Substitutions in a minibinder against a four helix bundle protein

The target is a four helix bundle protein from an Acidobacteriota bacterium, possibly a single domain of it.

Target sequence: MARASFWLSHGSMGIKRLDDLVAFKEAVAFKVEVYALVRRSAGADRDFRYRDQLFDAASSVEANIAEGWRRFAAPDMIRFLRYATGSLEEARVRLLDGVDRGYFTREACDGALVHAARCGAATTNLIKSLERFRK

Starting binder: SRREELKEKIIEKLESLGLSDKQMELLRERIDDIVELIEDMQKQNFFIKDGSEEGFMGSKMFLFPALSDEKFREVLTEEQREEIAEALAEAVME

Modelled complex:
Amino acid sequence: MARASFWLSHGSMGIKRLDDLVAFKEAVAFKVEVYALVRRSAGADRDFRYRDQLFDAASSVEANIAEGWRRFAAPDMIRFLRYATGSLEEARVRLLDGVDRGYFTREACDGALVHAARCGAATTNLIKSLERFRK
Amino acid sequence: SRREELKEKIIEKLESLGLSDKQMELLRERIDDIVELIEDMQKQNFFIKDGSEEGFMGSKMFLFPALSDEKFREVLTEEQREEIAEALAEAVME
Repeated sequence: MARASFWLSHGSMGIKRLDDLVAFKEAVAFKVEVYALVRRSAGADRDFRYRDQLFDAASSVEANIAEGWRRFAAPDMIRFLRYATGSLEEARVRLLDGVDRGYFTREACDGALVHAARCGAATTNLIKSLERFRK
Repeated sequence: SRREELKEKIIEKLESLGLSDKQMELLRERIDDIVELIEDMQKQNFFIKDGSEEGFMGSKMFLFPALSDEKFREVLTEEQREEIAEALAEAVME
């Protein structure tokens, strides 16, 4: 049977529908807001360790959602979606650490934090839907 | 009701697949869970009504992994689970 070949050949189509997924759209929006915040703060932008760790966490959110989307079994999807929630919490904590360091005001982070909350809720809802279906 | 209409459309599509009585019994037993999953997917914008192949494939990429749990694999072949995922997506998009 060519079933595995079929799924591999349609991987790019999953990526297109991924762009419409609420969890993924909010992850991208969160990442974009984080990049913009750091670019506007000379302190954050010159603190290379802080910046790289924050950017890695923020980009990992969308990467893990995308990886989960490509899984052929629900346990694997759930595992990567859980990785995404972990990366999101790490990125949120590091962003707020930037406020503690004086790189951002708390108010400047509000837009990013709204996207983080929406991404977290949407990702959690996907996990719950799969877990409920599996029982 | 809308949920009951969706259930009937799904059952009709599934009956056309030539599944055994035991296989259909599994799906009927799980029909409320299937409908609930589909309703959650609609909230996440999995179904695009423009009729594009891209919308159909995206729905299938989520439904097939959901149908790949042990309980389904014990009763249904991989080919049947793929056909079911396709039928579910078709029932919703029509």

All structures and outcomes here are computed, so every statement about binding is a prediction from a modeled interface and not a measurement.

What happens when the binder takes S68N? The substitution is predicted to be damaging, and the starting design remains the incumbent, the best design so far. S68, in the binder's third helix, only grazes target F72. The asparagine variant cannot be placed confidently on the target, which so faint a contact does not explain.

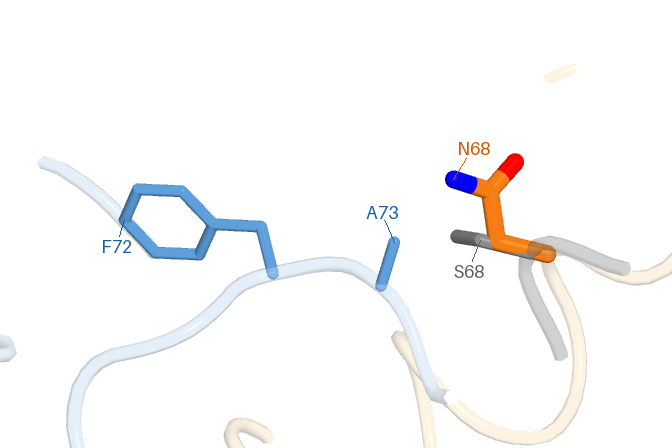
S68N near target F72 and A73, with the old side chain gray, the new one orange and target residues blue. Each close-up shows one of several predicted models, with close polar atoms joined by dashes; the text follows the consensus of the predictions, so the two can differ.

How does F62H fare? It is computed to be unfavorable and is dropped. Binder F62, also in helix 3, nestles among target W69, M77, L126 and L130, whereas histidine gives no reliable binding arrangement. A smaller, more polar ring probably suits this hydrophobic patch poorly.

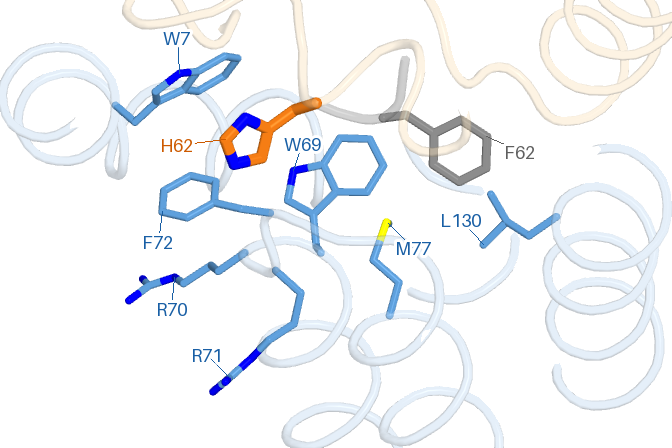
F62H overlaid on the earlier design's pose, with target W69, M77 and L130 among the residues drawn.

What does L37Y do in helix 2? The change is predicted to be damaging, so leucine stays. Binder L37 rests against target S129 and F133, and with tyrosine the placement becomes uncertain. The longer, rigid side chain may not fit between the helices.

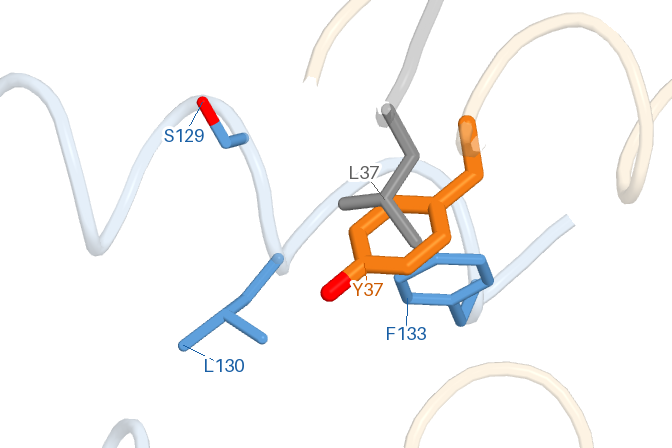
L37Y beside target S129, L130 and F133.

What comes of F64L+F72M? Together they are computed to be unfavorable, and neither is kept. Binder F64 brushes target W7 and F72, while the binder's own F72, in helix 4, leans on target F133. The variant has no dependable docked structure. Losing aromatic surface may be the cause, but the step does not show which ring matters.

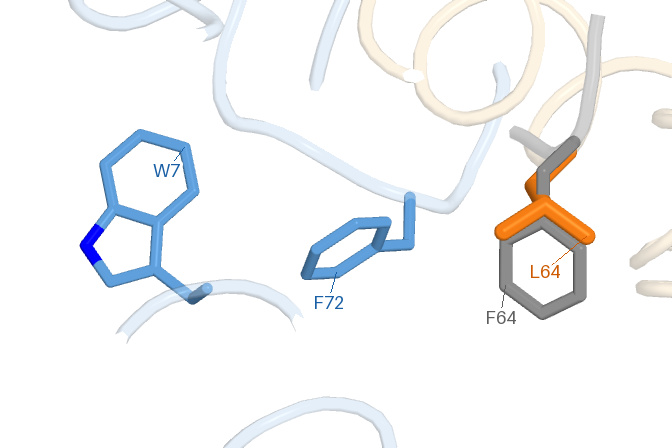
F64L near target W7 and F72.

And S52P+E53A? This pair is predicted to be damaging and is set aside. Binder S52 sits in a loop without a lasting target contact, and E53, in helix 3, lies against target M13. The model cannot settle the variant on the target. Proline might distort the approach to the helix, or alanine might give up useful contact.

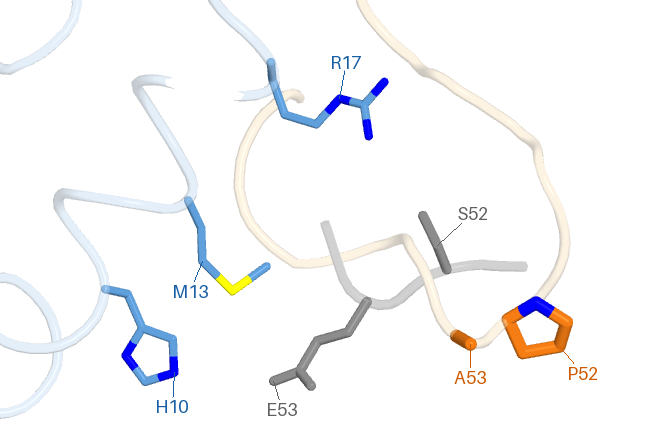
S52P+E53A overlaid on the earlier design's pose, near target H10, M13 and R17.

What is the effect of G58N in helix 3? It is predicted to be strongly advantageous and becomes the incumbent. Binder G58 hardly reaches target R17 and W69. Asparagine hydrogen bonds to the backbone of R17 and lies against both R17 and L21, apparently filling vacant space with a group that can satisfy an exposed polar atom.

Elsewhere, binder Q44 gains a backbone hydrogen bond with target V22, N45 bonds to the backbone of target D20, and I48 touches D20. Binder E53 and P65 lose contact with target M13 and M77, respectively.

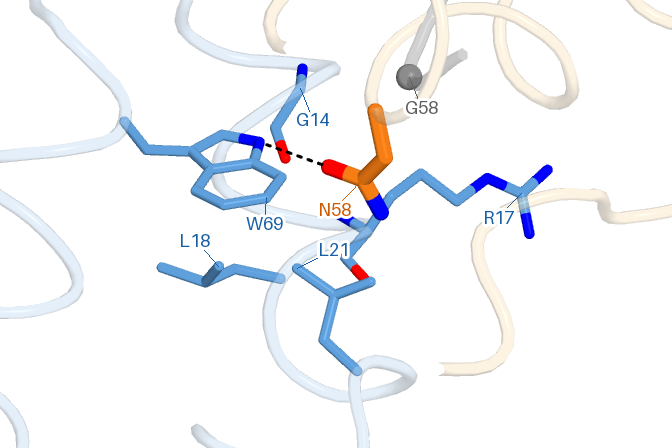
G58N among target G14, R17, L18, L21 and W69.

How does the design respond to F46Y? The substitution is computed to be highly unfavorable and is not adopted. From the loop after helix 2, binder F46 contacts target L21, W69 and L126. Tyrosine leaves the binding mode unresolved, perhaps because in this arrangement its hydroxyl meets hydrophobic neighbors without finding a partner.

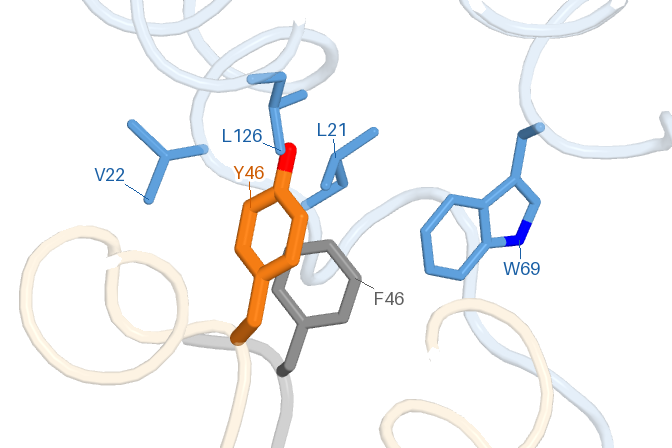
F46Y with target L21, V22, W69 and L126.

What about D40A+N45H? The prediction is severely damaging, and the incumbent stands. Binder D40, in helix 2, hydrogen bonds to target S129 and forms a salt bridge with R132, while binder N45 bonds to the backbone of target D20. No trustworthy complex emerges for the variant. Alanine cannot make the aspartate's bonds and histidine has a different reach from asparagine, so either could be responsible.

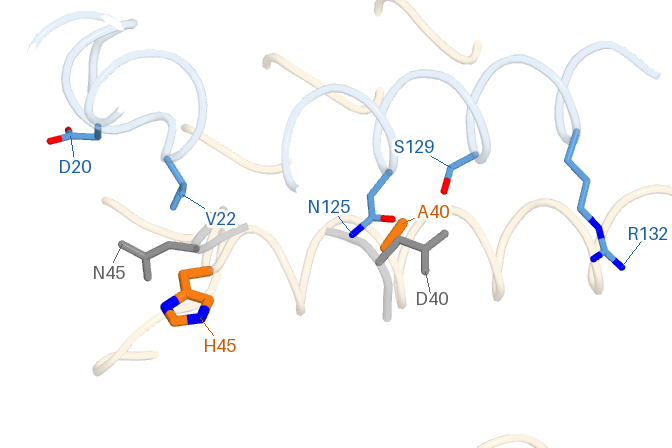
D40A+N45H with target D20, V22, N125, S129 and R132.

Where does P65A lead? It is computed to be favorable and is carried forward. Binder P65, in helix 3, touches target F72 and A73 and shares a backbone hydrogen bond with A74. Alanine keeps that bond and the A73 contact but trades F72 for M77. Removing the proline ring may let the helix sit more comfortably.

The binder also moves on the target. Its Q44 leaves target V22 and A122 to bond with N125, its F46 takes over the backbone bond with V22, and its E36 stops resting on target R132 but keeps the salt bridge.

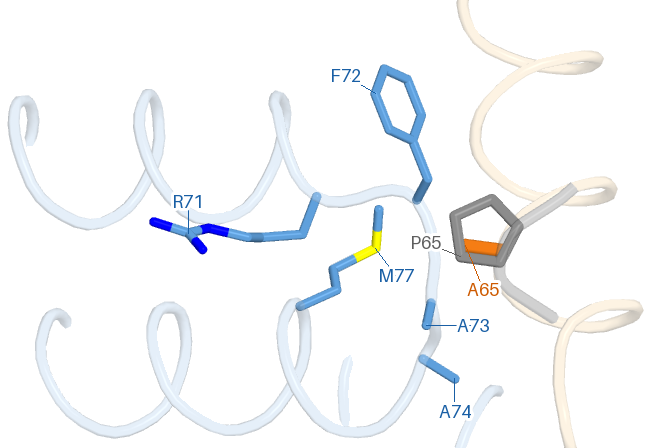
P65A beside target R71, F72, A73, A74 and M77.

What does S68N do in this background? It is predicted to be damaging, and serine is retained. Binder S68 now hydrogen bonds to the backbone of target F72 and touches A73, and asparagine does the same, so local contacts do not explain the result. The binder does shift, with its Q44 returning from target N125 to V22, A122 and L126, and its F46 losing the V22 backbone bond.

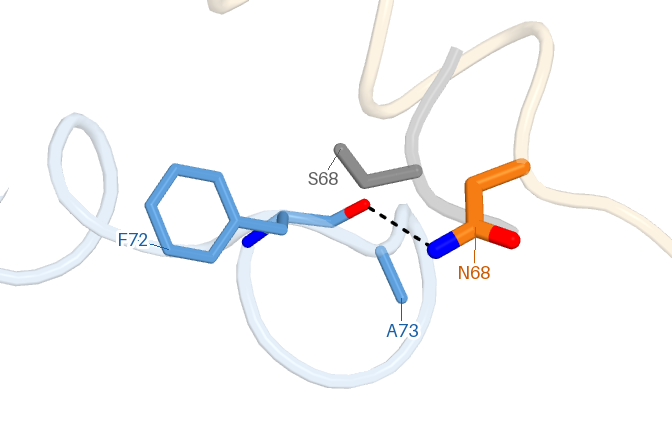
S68N next to target F72 and A73.

How does A65L turn out? Leucine is computed to be very unfavorable, so alanine stays. Binder A65 fits against target A73 and M77 beside its backbone bond to A74, while the leucine variant cannot be docked with confidence. Since alanine outranks both proline and leucine, the likely lesson is that this close approach leaves room for only a small side chain.

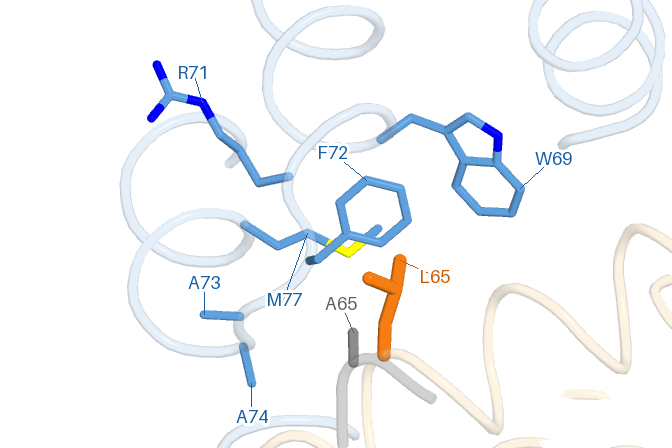
A65L with target W69, R71, F72, A73, A74 and M77.

What follows from E36Q+D69Q? The pair is predicted to be heavily damaging and is discarded. Binder E36, in helix 2, forms a salt bridge with target R132, and binder D69, in the loop after helix 3, forms one with R134. With glutamines the complex is ill defined. Neutral amides cannot offset the arginines' charge, a plausible cause, though the separate worth of each bridge is unknown.

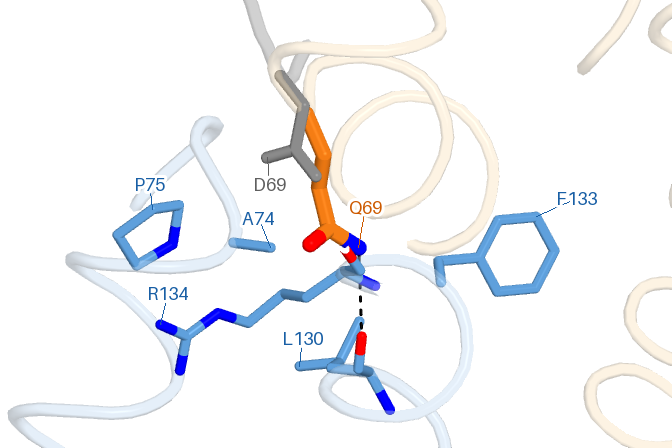
D69Q near target A74, P75, L130, F133 and R134.

What happens with L37A? It is computed to be markedly unfavorable and goes no further. Binder L37 covers target S129 and F133, and shortening it leaves no convincing placement. Alanine probably opens a gap where tyrosine was too bulky, suggesting a need for a medium-sized hydrophobic residue.

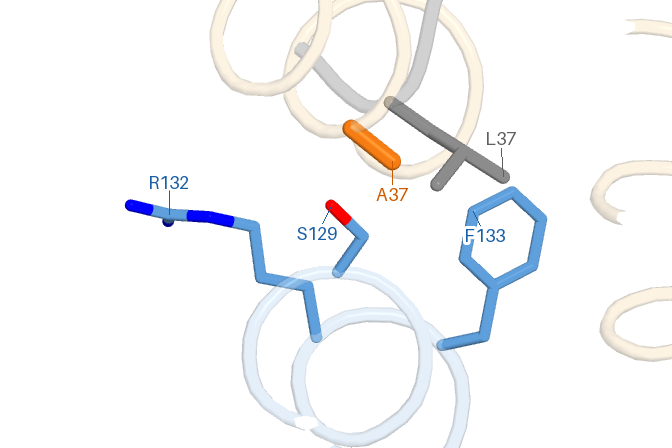
L37A beside target S129, R132 and F133.

What does Q44N+F46Y bring? The combination is predicted to be advantageous and becomes the incumbent. Binder N44 still touches target N125 but lacks glutamine's hydrogen bond to it. Binder F46 had come to lie against target N125, L126 and S129; tyrosine keeps its backbone bond with V22 and adds hydrogen bonds to S129 and the backbone of N125. Binder K49 also gains a bond to target D20, and binder E54 and F62 reach target M13 and S129, respectively.

F46Y alone ranked far lower before P65A, when the ring faced a more hydrophobic patch. Its hydroxyl now seems to have partners, but the earlier shift, Q44N or both may be needed for that.

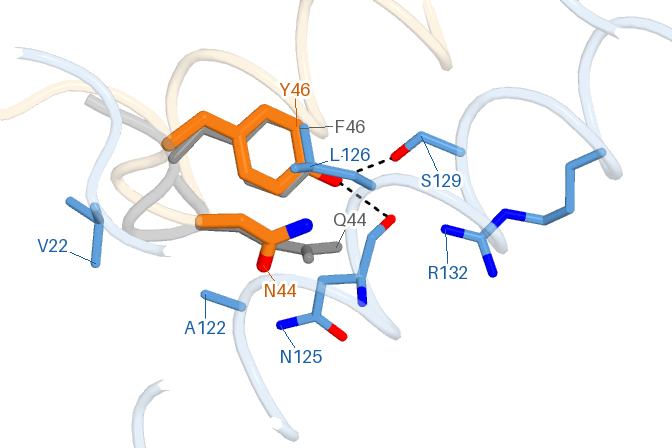
Q44N+F46Y with target V22, A122, N125, L126, S129 and R132.

How do K49L+E78K perform together? They are computed to be unfavorable, and both are left behind. The backbone of binder K49 bonds to target D20, whereas leucine holds no persistent contact. Binder E78, in helix 5, skims target W7, and lysine skims L8 instead. Binder K60 gains target W7, but binder N44, I48 and E53 lose target N125, K25 and M13, respectively. The loop may be loosened, or the new lysine may be unwelcome near target R3.

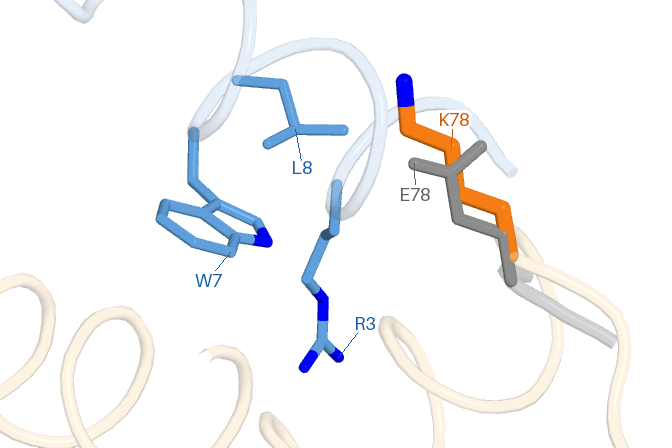
E78K near target R3, W7 and L8.

What is the result of D50P+M57I? This pair is predicted to be advantageous and is taken into the incumbent. Binder position 50, in the loop, has no stable target contact with either residue. In helix 3, binder M57 touches target H10 and M13, and isoleucine extends this to R17. Binder N44 loses target N125, and binder G55 loses a backbone bond to target D20. A stiffer loop or a snugger branched side chain could account for the gain, as neither is tested alone.

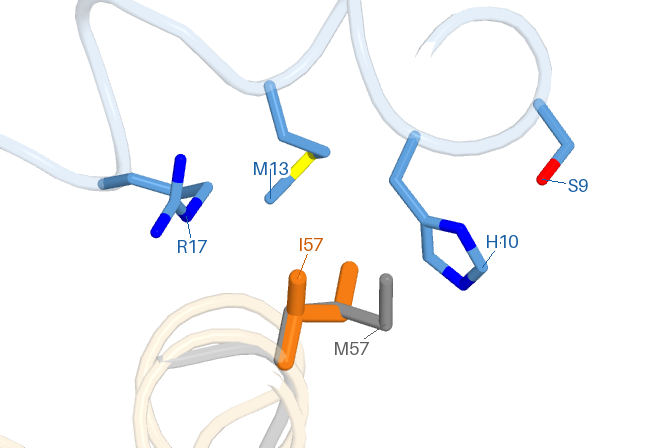
M57I against target S9, H10, M13 and R17.

How does R30M compare? It is predicted to be tolerated, with essentially no change, and the incumbent keeps arginine. Binder R30, in helix 2, hydrogen bonds to the backbone of target F133, while methionine makes nonpolar contact with that residue. The two interactions appear roughly interchangeable here.

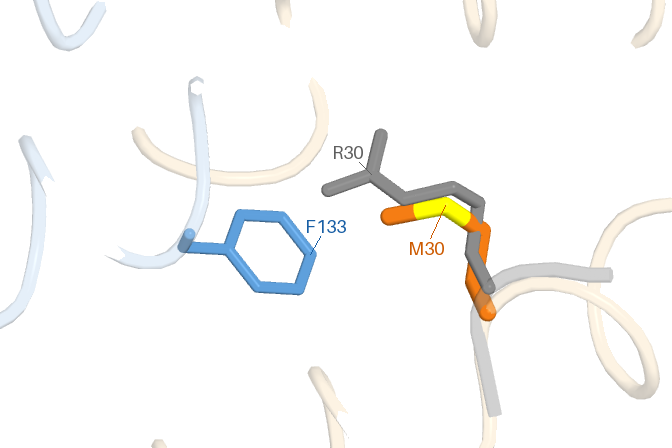
R30M beside target F133.

What does M61F do? It is computed to be neutral and is not carried forward. Binder M61, in helix 3, contacts target F6, W7 and R17. Phenylalanine gives up F6 but adds W69, R70, R71, F72 and M77, while binder A65 loses target M77. The lost contacts may offset the new ones, and touching more residues does not itself improve the prediction.

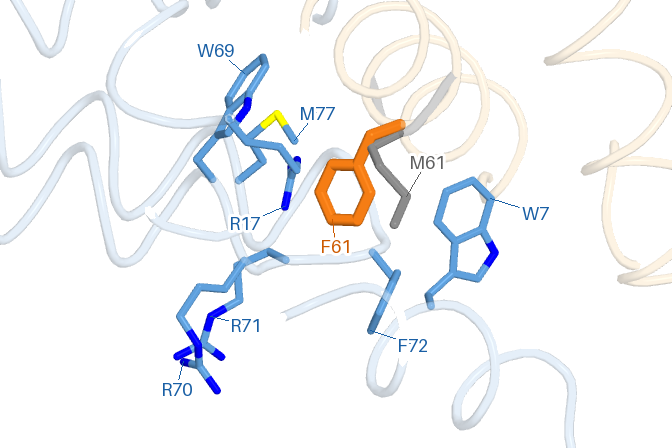
M61F among target W7, R17, W69, R70, R71, F72 and M77.

The best design overall carries Q44N+F46Y+D50P+M57I+G58N+P65A. It is predicted to bind far better than the starting design, with a confidently modeled interface.

Final binder: SRREELKEKIIEKLESLGLSDKQMELLRERIDDIVELIEDMQKNNYFIKPGSEEGFINSKMFLFAALSDEKFREVLTEEQREEIAEALAEAVME

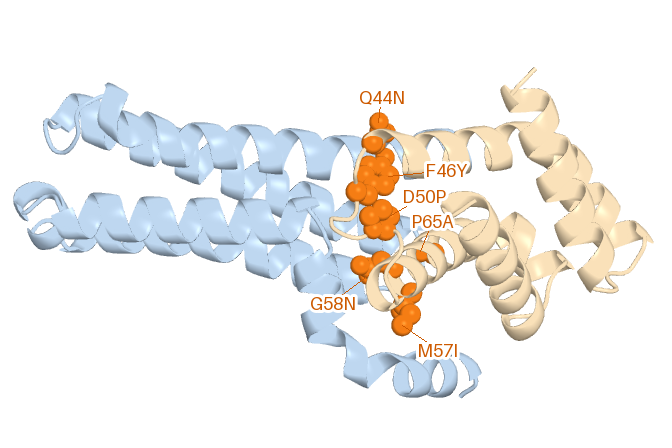
The whole final complex, with the target pale blue, the binder pale orange and side chains that differ from the start as orange spheres.

What does this target want from a binder? The predictions favor a hydrophobic center, with binder F62 against target W69, M77, L126 and L130, and a medium-sized L37 joining binder I34 and F72 around target F133. They favor asparagine at binder position 58, bonding to target R17 and, in the final model, W69. Small residues suit positions 65 and 68, where the binder approaches the backbone of target F72 through A74. Acidic side chains at binder positions 36, 40 and 69 face target R132 and R134 and appear worth keeping, although they are tested only in paired substitutions.

The binder's loop runs along target D20 and V22 through backbone bonds. Tyrosine at position 46 is favored in the setting of N44 and A65, where it reaches target N125 and S129, and I57 is favored together with P50. Binder positions 30 and 61 each tolerate the alternative tried. The predictions argue against histidine at 62, tyrosine or alanine at 37, leucine at 65, asparagine at 68, and a hydroxyl at 46 without nearby polar partners.